Q: The target is a response regulator receiver from Chloroflexaceae.

Target sequence: MADSDILLIEDSPSQALNFRLMLERAGYQVQVAPDGLTGWRTARTQLPRMILLDIDLPALDGFQVLSRLKRDQQTRNIPVVMLTHRDRIDSVQRALDLGANDYLFKDDVPYELLNVVSQILALSGQE

Starting minibinder sequence: NNGLTAEEQRQKAYKEYKENLKRLTKKYTKDVKDPDERAYIEYKPRRGLLQKLMAEIRKIKRENQ

Structure prediction before any mutation:
Amino acid sequence: MADSDILLIEDSPSQALNFRLMLERAGYQVQVAPDGLTGWRTARTQLPRMILLDIDLPALDGFQVLSRLKRDQQTRNIPVVMLTHRDRIDSVQRALDLGANDYLFKDDVPYELLNVVSQILALSGQE
Amino acid sequence: NNGLTAEEQRQKAYKEYKENLKRLTKKYTKDVKDPDERAYIEYKPRRGLLQKLMAEIRKIKRENQ
């Protein structure tokens, strides 16, 4: 079924490491994809329990990844949390319209990431 | 929906979010000098404002389906 709890799609190696360590210390199994295309392909093959998706990705941006995930029958039910910089607030409607389950500013990650993840995974575990 | 289109309702919600965030930043950081204390004080109300915006956008979508 799923080999990881969380797929993190983030192109910054230092941010990816930071987020991964926070999640792994909390007991989650994390896989990292460094770009949108790799992230989309990984989601389809690994079927993670949830996805943390950076909007600002090279090549295939985060909205394009989100759209593909939510159109694909294999992945459309995987909850997706968008990660973004605070100055991208104008994109919240687009993310929600495309099916994102939550939206989290990277500046809030130290304080809110584990709460958001725990909440999302508790809902998906109710199956 | 008070007679506004869905887009007008969304623009109102974004405007209120931006105004409240500006007030929040000014109110809670004006006299706080320690950067770590300032970040802690700001983050909880800041996340609450985002959650409120998201809830309003979802409500607008439900009411206009």

None of these binders has been made or tested, so every structure and binding effect is a prediction.

What happens on changing the binder's alanine 39 to asparagine and isoleucine 57 to arginine?

A: Ala39 only grazes the target's Tyr111, while Ile57 rests against its Val92, Gln93 and Leu96. The pair gives a large predicted loss, with no reliable bound structure. A long, charged arginine probably suits that mostly nonpolar patch poorly, though the two replacements cannot be judged separately. The starting design remains the template, the one on which new variants are built.

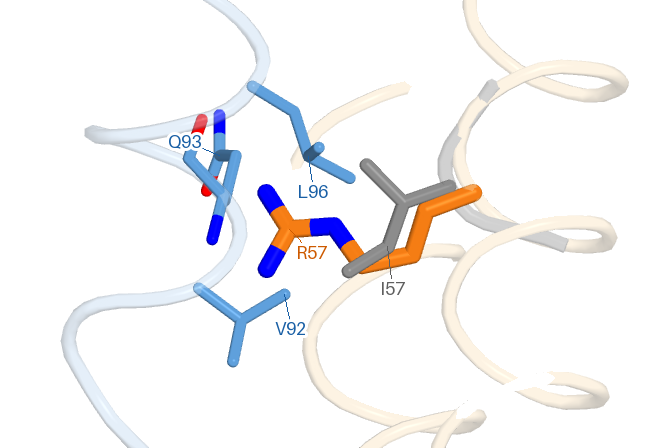
Isoleucine 57 to arginine, overlaid on the template's pose, with the old side chain gray, the new one orange and target Val92, Gln93 and Leu96 blue. The close-ups each come from a single predicted structure, whose polar contacts are dashed; some don't hold up in repeat predictions, and the text doesn't count them.

Q: What about arginine 47 to phenylalanine?

A: Arg47 forms a salt bridge with the target's Asp102, hydrogen bonds to the backbone of its Tyr103 and lies against its Glu112. The result is a predicted loss. The variant cannot be placed with confidence, plausibly because a phenyl ring supplies neither the charge nor the hydrogen bond donors that this acidic spot favors.

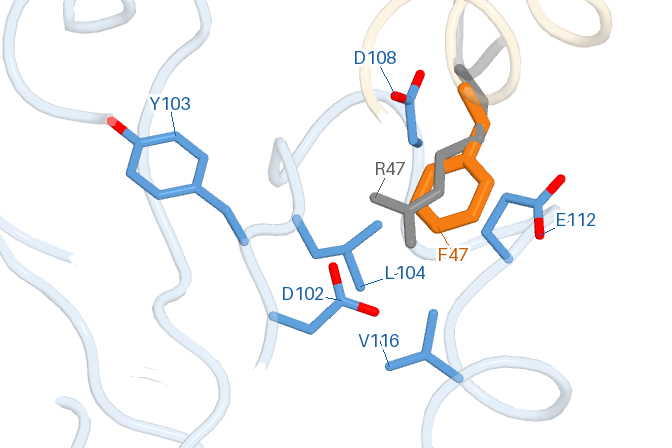
Arginine 47 to phenylalanine, overlaid on the template's pose near target Asp102, Tyr103 and Glu112.

Q: And tyrosine 43 to histidine with arginine 46 to tryptophan?

A: Tyr43 leans on the target's Tyr111 and Glu112. Arg46 pairs with target Asp108 and touches target Arg86, despite their shared positive charge. A loss is predicted, and the new contacts are uncertain. Giving up the salt bridge may outweigh any relief from repulsion, but the histidine could also be responsible.

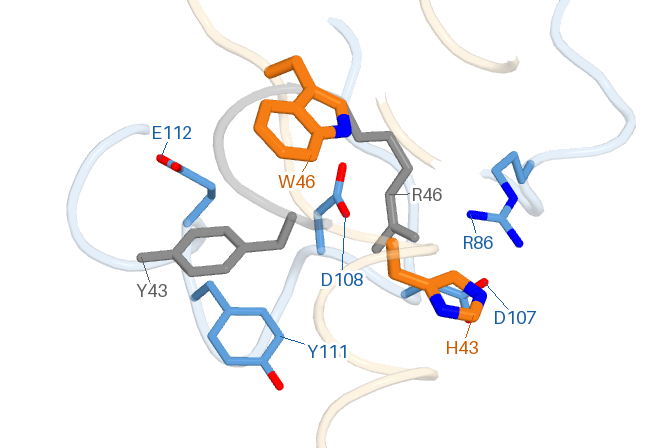
Tyrosine 43 to histidine and arginine 46 to tryptophan, overlaid on the template's pose near target Arg86, Asp108, Tyr111 and Glu112.

Q: How does arginine 47 to valine fare?

A: This again removes the arginine that links to target Asp102, Tyr103 and Glu112. The predicted loss is large, and no dependable complex emerges. Valine is short and nonpolar, so it presumably leaves the arginine's polar partners unsatisfied.

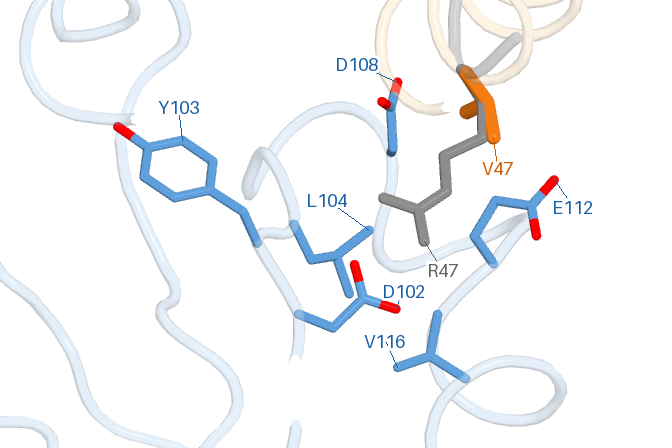
Arginine 47 to valine, superimposed on the template's pose beside target Asp102, Tyr103 and Glu112.

Q: What does leucine 50 to tyrosine do?

A: Leu50 nestles against the target's Tyr103 and Phe105. Replacing it brings a large predicted loss and leaves the binder's position unresolved. The likely reason is fit: a space that suits leucine may not take a larger, rigid ring with a polar tip.

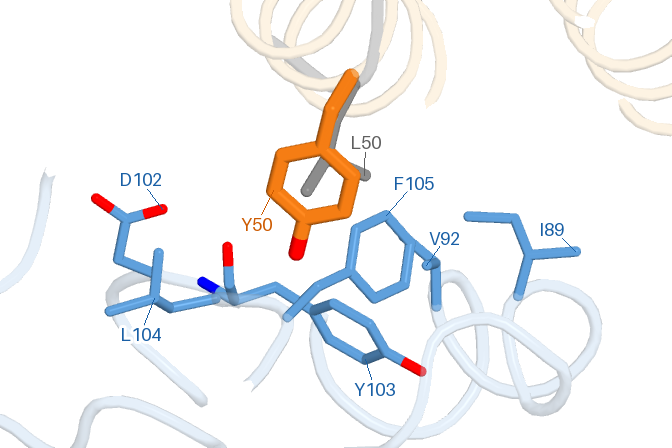
Leucine 50 to tyrosine, overlaid on the template's pose by target Tyr103 and Phe105.

Q: And arginine 47 to tyrosine?

A: The template's Arg47 bonds to target Asp102 and the Tyr103 backbone, alongside Glu112. Tyrosine produces a large predicted loss, without a trustworthy bound arrangement. Its hydroxyl can donate a hydrogen bond, but all three replacements here lose ground, suggesting that the site needs arginine's combination of reach and positive charge.

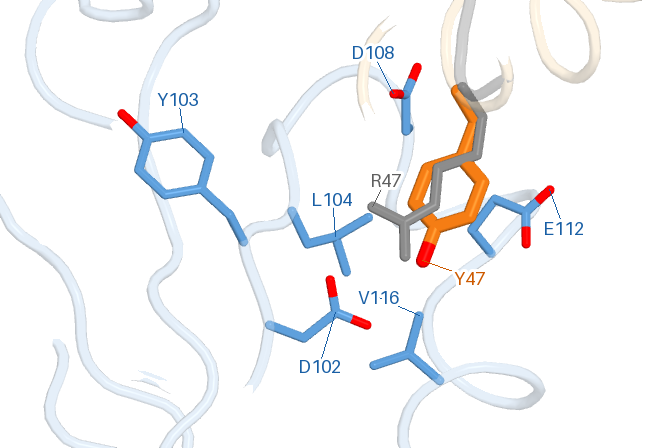
Arginine 47 to tyrosine, set on the template's pose near target Asp102, Tyr103 and Glu112.

Q: What comes of glutamine 51 to leucine?

A: Gln51, on the binder's second helix, has no lasting contact with the target. This is a predicted gain, and the variant becomes the template. Leu51 makes no consistent contact either, so the contacts do not explain it. Leucine favors helices and might steady this one.

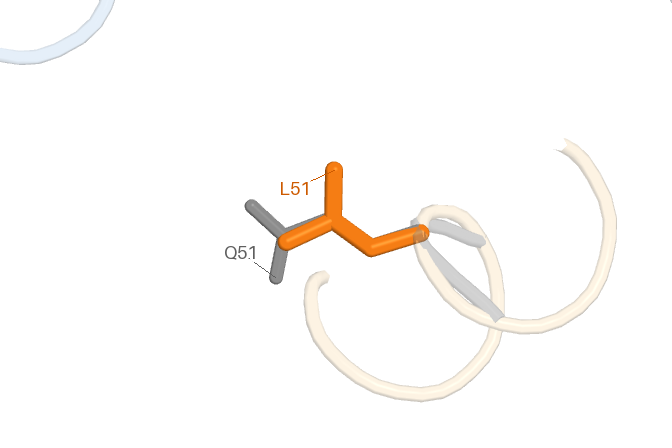
Glutamine 51 to leucine, with no target residue near enough to draw.

Q: What about arginine 10 to methionine together with tyrosine 43 to serine?

A: Arg10, on the first helix, touches and hydrogen bonds to target Gln93, while Tyr43 lies against target Tyr111 and Glu112. A large gain is predicted, and both replacements enter the template. Met10 rests on Gln93 without the hydrogen bond, and Ser43 keeps the contact with Tyr111. Elsewhere, binder Lys44 gains a salt bridge with target Glu112, and binder Arg46 now meets target Phe105. The smaller serine may let its neighbors settle closer, though this variant alone cannot divide the credit.

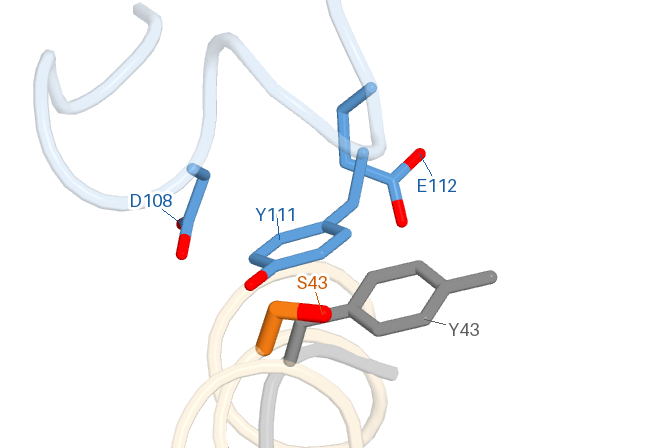
Tyrosine 43 to serine, with target Asp108, Tyr111 and Glu112.

Q: What follows from changing methionine 10 to arginine, with Ser43 kept?

A: Met10 sits against the target's Gln93. Restoring arginine causes a large predicted loss, with no convincing placement on the target. Position 10 therefore matters in its own right, at least alongside Ser43. An uncharged side chain seems to serve better here than a charged one able to hydrogen bond.

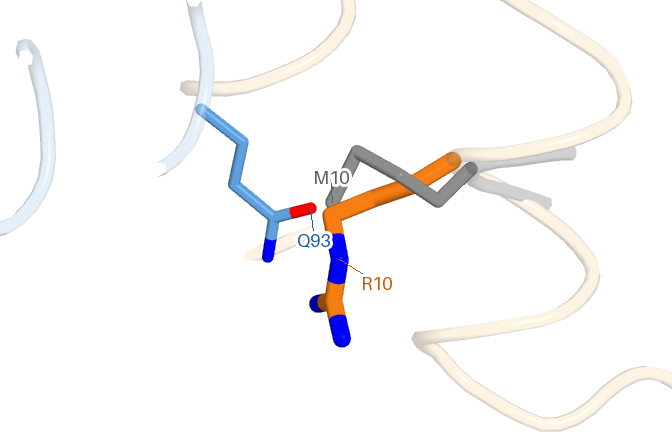
Methionine 10 to arginine, overlaid on the template's pose beside target Gln93.

Q: How about tyrosine 17 to phenylalanine?

A: Tyr17 contacts the target's Ile89. Removing its hydroxyl leads to a predicted loss. Phe17 keeps that contact and also reaches target Phe105, and binder Ser43 gains a hydrogen bond to target Asp108, but binder Lys44 loses its salt bridge to target Glu112. A small shift of the binder may cost more than the added contacts return.

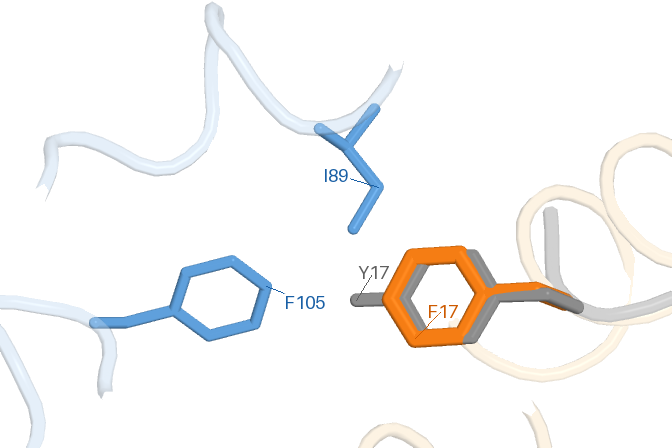
Tyrosine 17 to phenylalanine, with target Ile89 and Phe105.

Q: And arginine 46 to histidine plus leucine 53 to phenylalanine?

A: Arg46 bridges to the target's Asp108 and lies on its Phe105, close to its Arg86. Leu53 touches target Ile89. Together the replacements give a large predicted loss, and the bound geometry is unclear. Histidine probably cannot maintain the salt bridge, and phenylalanine may crowd Ile89; either could account for it.

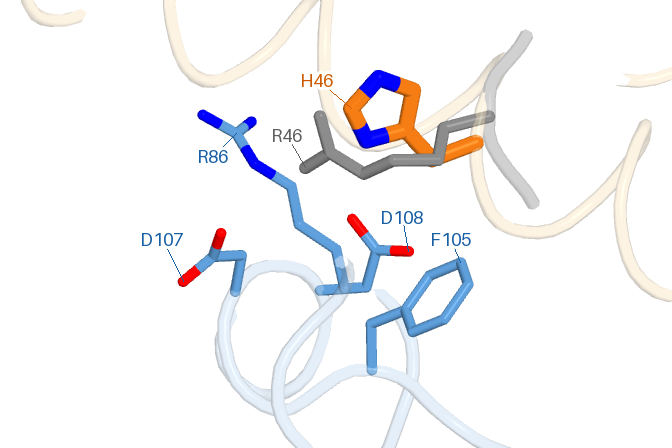
Arginine 46 to histidine, superimposed on the template's pose among target Arg86, Phe105, Asp107 and Asp108.

Q: What is the effect of alanine 39 to lysine?

A: In this template Ala39 rests against target Tyr111. Predicted binding is about the same, so alanine stays. Lys39 only brushes Tyr111, and a salt bridge between binder Lys18 and target Asp90 disappears, which suggests that neither contact is decisive.

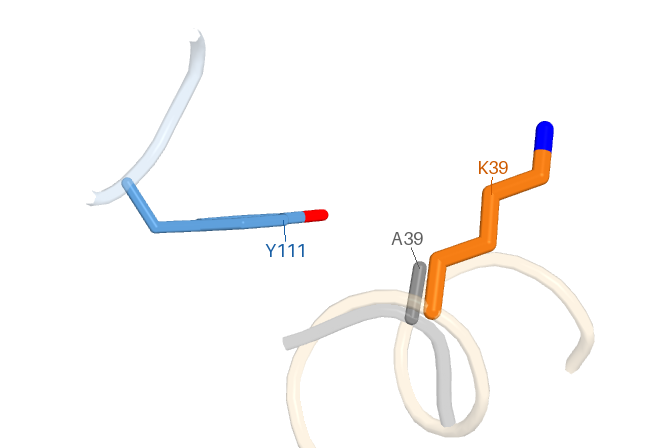
Alanine 39 to lysine, beside target Tyr111.

Q: What about isoleucine 57 to glutamine?

A: Ile57 covers the target's Val92, Gln93 and Leu96. The prediction is a large loss, with no reliable complex to inspect. This time the replacement stands alone, and it agrees with the earlier variant carrying arginine here: the patch appears to need a hydrophobic partner.

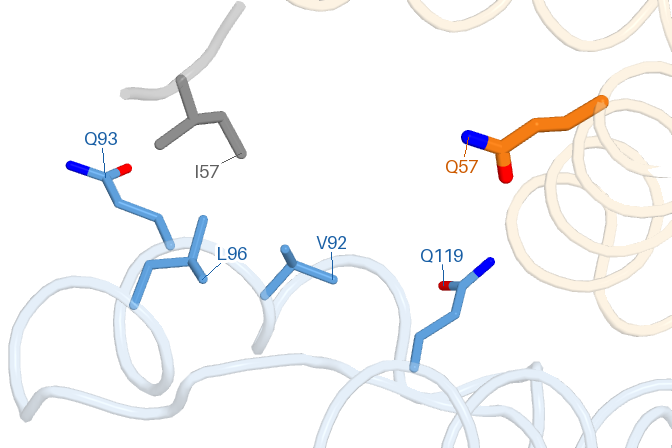
Isoleucine 57 to glutamine, overlaid on the template's pose near target Val92, Gln93 and Leu96.

Q: And methionine 10 to isoleucine with tyrosine 17 to valine?

A: Met10 touches target Gln93, and Tyr17 touches target Ile89. A large predicted loss follows, and the new contacts cannot be established. Valine may be too short to reach Ile89, and both new residues branch next to the backbone, which could weaken the first helix. Their separate effects are unknown.

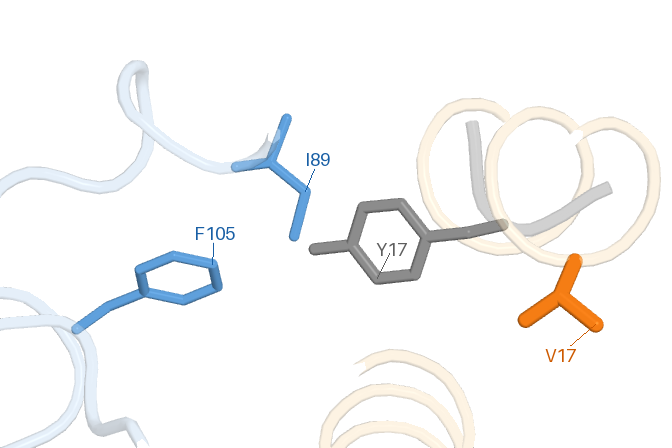
Tyrosine 17 to valine, set on the template's pose by target Ile89 and Phe105.

Q: How does lysine 18 to serine turn out?

A: Lys18 forms a salt bridge with the target's Asp90. There is essentially no predicted change, and the template keeps lysine. Ser18 has no persistent target contact, so the bridge seems to add little, as is common for charge pairs exposed to water.

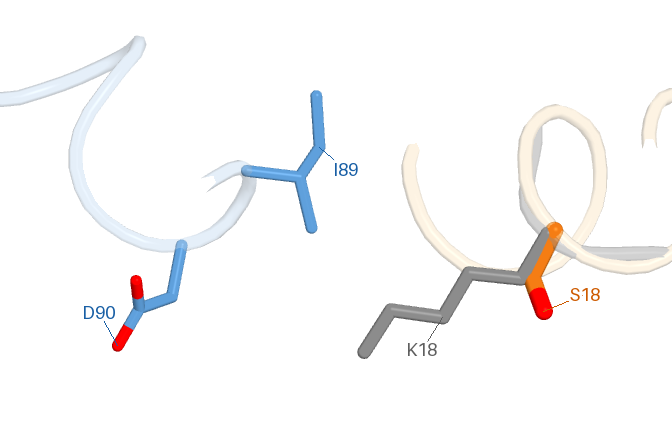
Lysine 18 to serine, with target Ile89 and Asp90.

Q: What happens with proline 45 to isoleucine?

A: Pro45 lies in the second helix and does not steadily engage the target. The variant shows a predicted gain and becomes the template. Ile45 has no steady target contact either, but binder Ser43 gains a hydrogen bond to target Asp108, and binder Lys44 now lies against target Glu112. Proline interrupts a helix's backbone hydrogen bonding, so removing it may position these neighbors better.

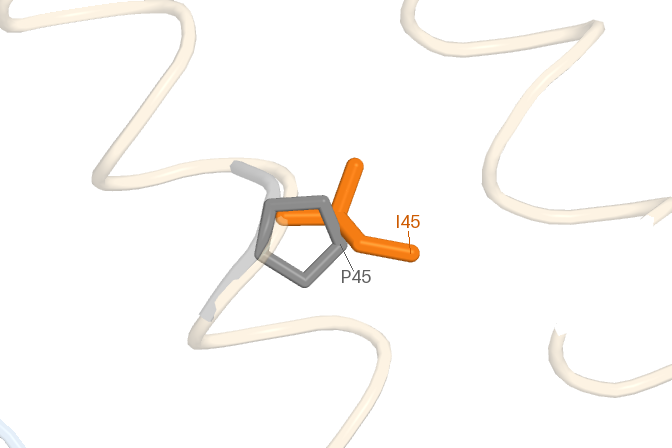
Proline 45 to isoleucine, with no target residue close enough to show.

Q: And methionine 10 to tyrosine?

A: Met10 leans on the target's Gln93. The prediction is about level, and methionine stays. Tyr10 lies against the same residue, suggesting that there is room for a ring.

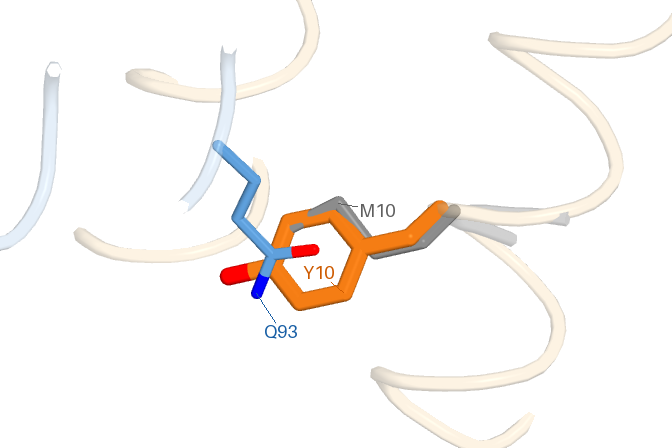
Methionine 10 to tyrosine, beside target Gln93.

Q: What about methionine 10 to leucine?

A: The contact at stake is again with target Gln93. Neither a clear gain nor a clear loss is predicted, so the template is unchanged. Leu10 preserves the contact. With methionine, tyrosine and leucine comparable and arginine far behind, an uncharged, largely nonpolar surface seems more important than exact shape.

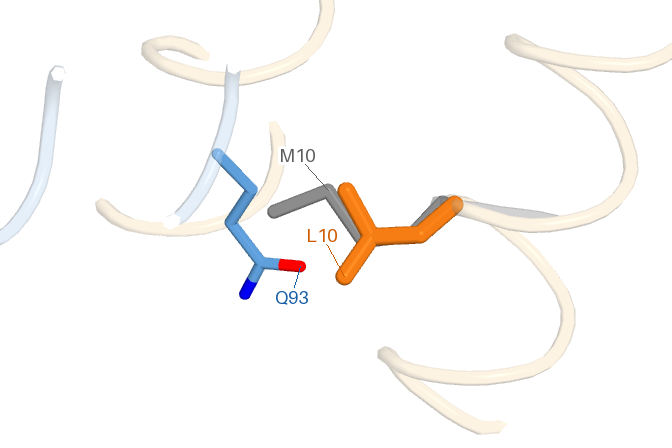
Methionine 10 to leucine, next to target Gln93.

Q: What does aspartate 36 to asparagine do?

A: Asp36 only skims the target's Tyr111. Predicted binding holds roughly steady, and aspartate is retained. Asn36 is just as peripheral, so the charge here probably matters little.

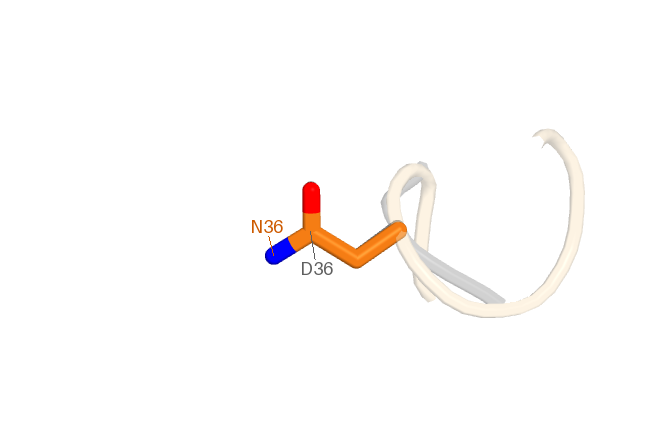
Aspartate 36 to asparagine, with no target residue near enough to appear.

Q: Which design comes out best overall?

A: It is the template carrying arginine 10 to methionine, tyrosine 43 to serine, proline 45 to isoleucine and glutamine 51 to leucine. It shows a large predicted gain over the start, and its interface is modelled with confidence.

Its sequence: NNGLTAEEQMQKAYKEYKENLKRLTKKYTKDVKDPDERAYIESKIRRGLLLKLMAEIRKIKRENQ

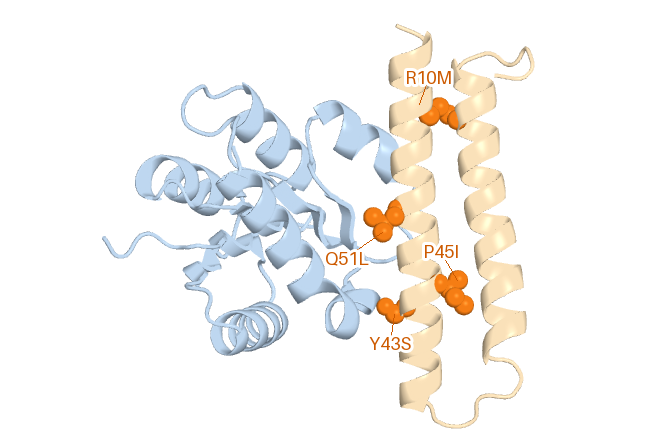
The whole final complex, with the target pale blue, the binder pale orange and the side chains that differ from the start as orange spheres.

Q: So what does this target want from a binder?

A: The predictions favor a helix that lays nonpolar side chains across the target's Ile89, Val92, Leu96, Tyr103 and Phe105. The binder's Leu50, Leu53, Met54 and Ile57 do this, with the most direct evidence for leucine at 50 and isoleucine at 57.

Beside that patch, they favor positive residues facing the target's acidic ones. Binder Arg47 is the clearest case, engaging target Asp102 and the Tyr103 backbone. Binder Arg46, Lys44 and Lys61 pair with target Asp108, Glu112 and Asp97 respectively, though no variant isolates their contributions.

On the binder's first helix, Tyr14 and Tyr17 cover target Ile89, and the predictions prefer tyrosine to phenylalanine at 17, with methionine, leucine or tyrosine at 10. On the second, they favor Ile45 and Leu51 even without direct contact, and possibly a small residue at 43. Binder positions 18, 36 and 39 appear more forgiving.

The predictions argue against arginine at 10, proline at 45, aromatic or short nonpolar residues at 47, tyrosine at 50 and polar side chains at 57.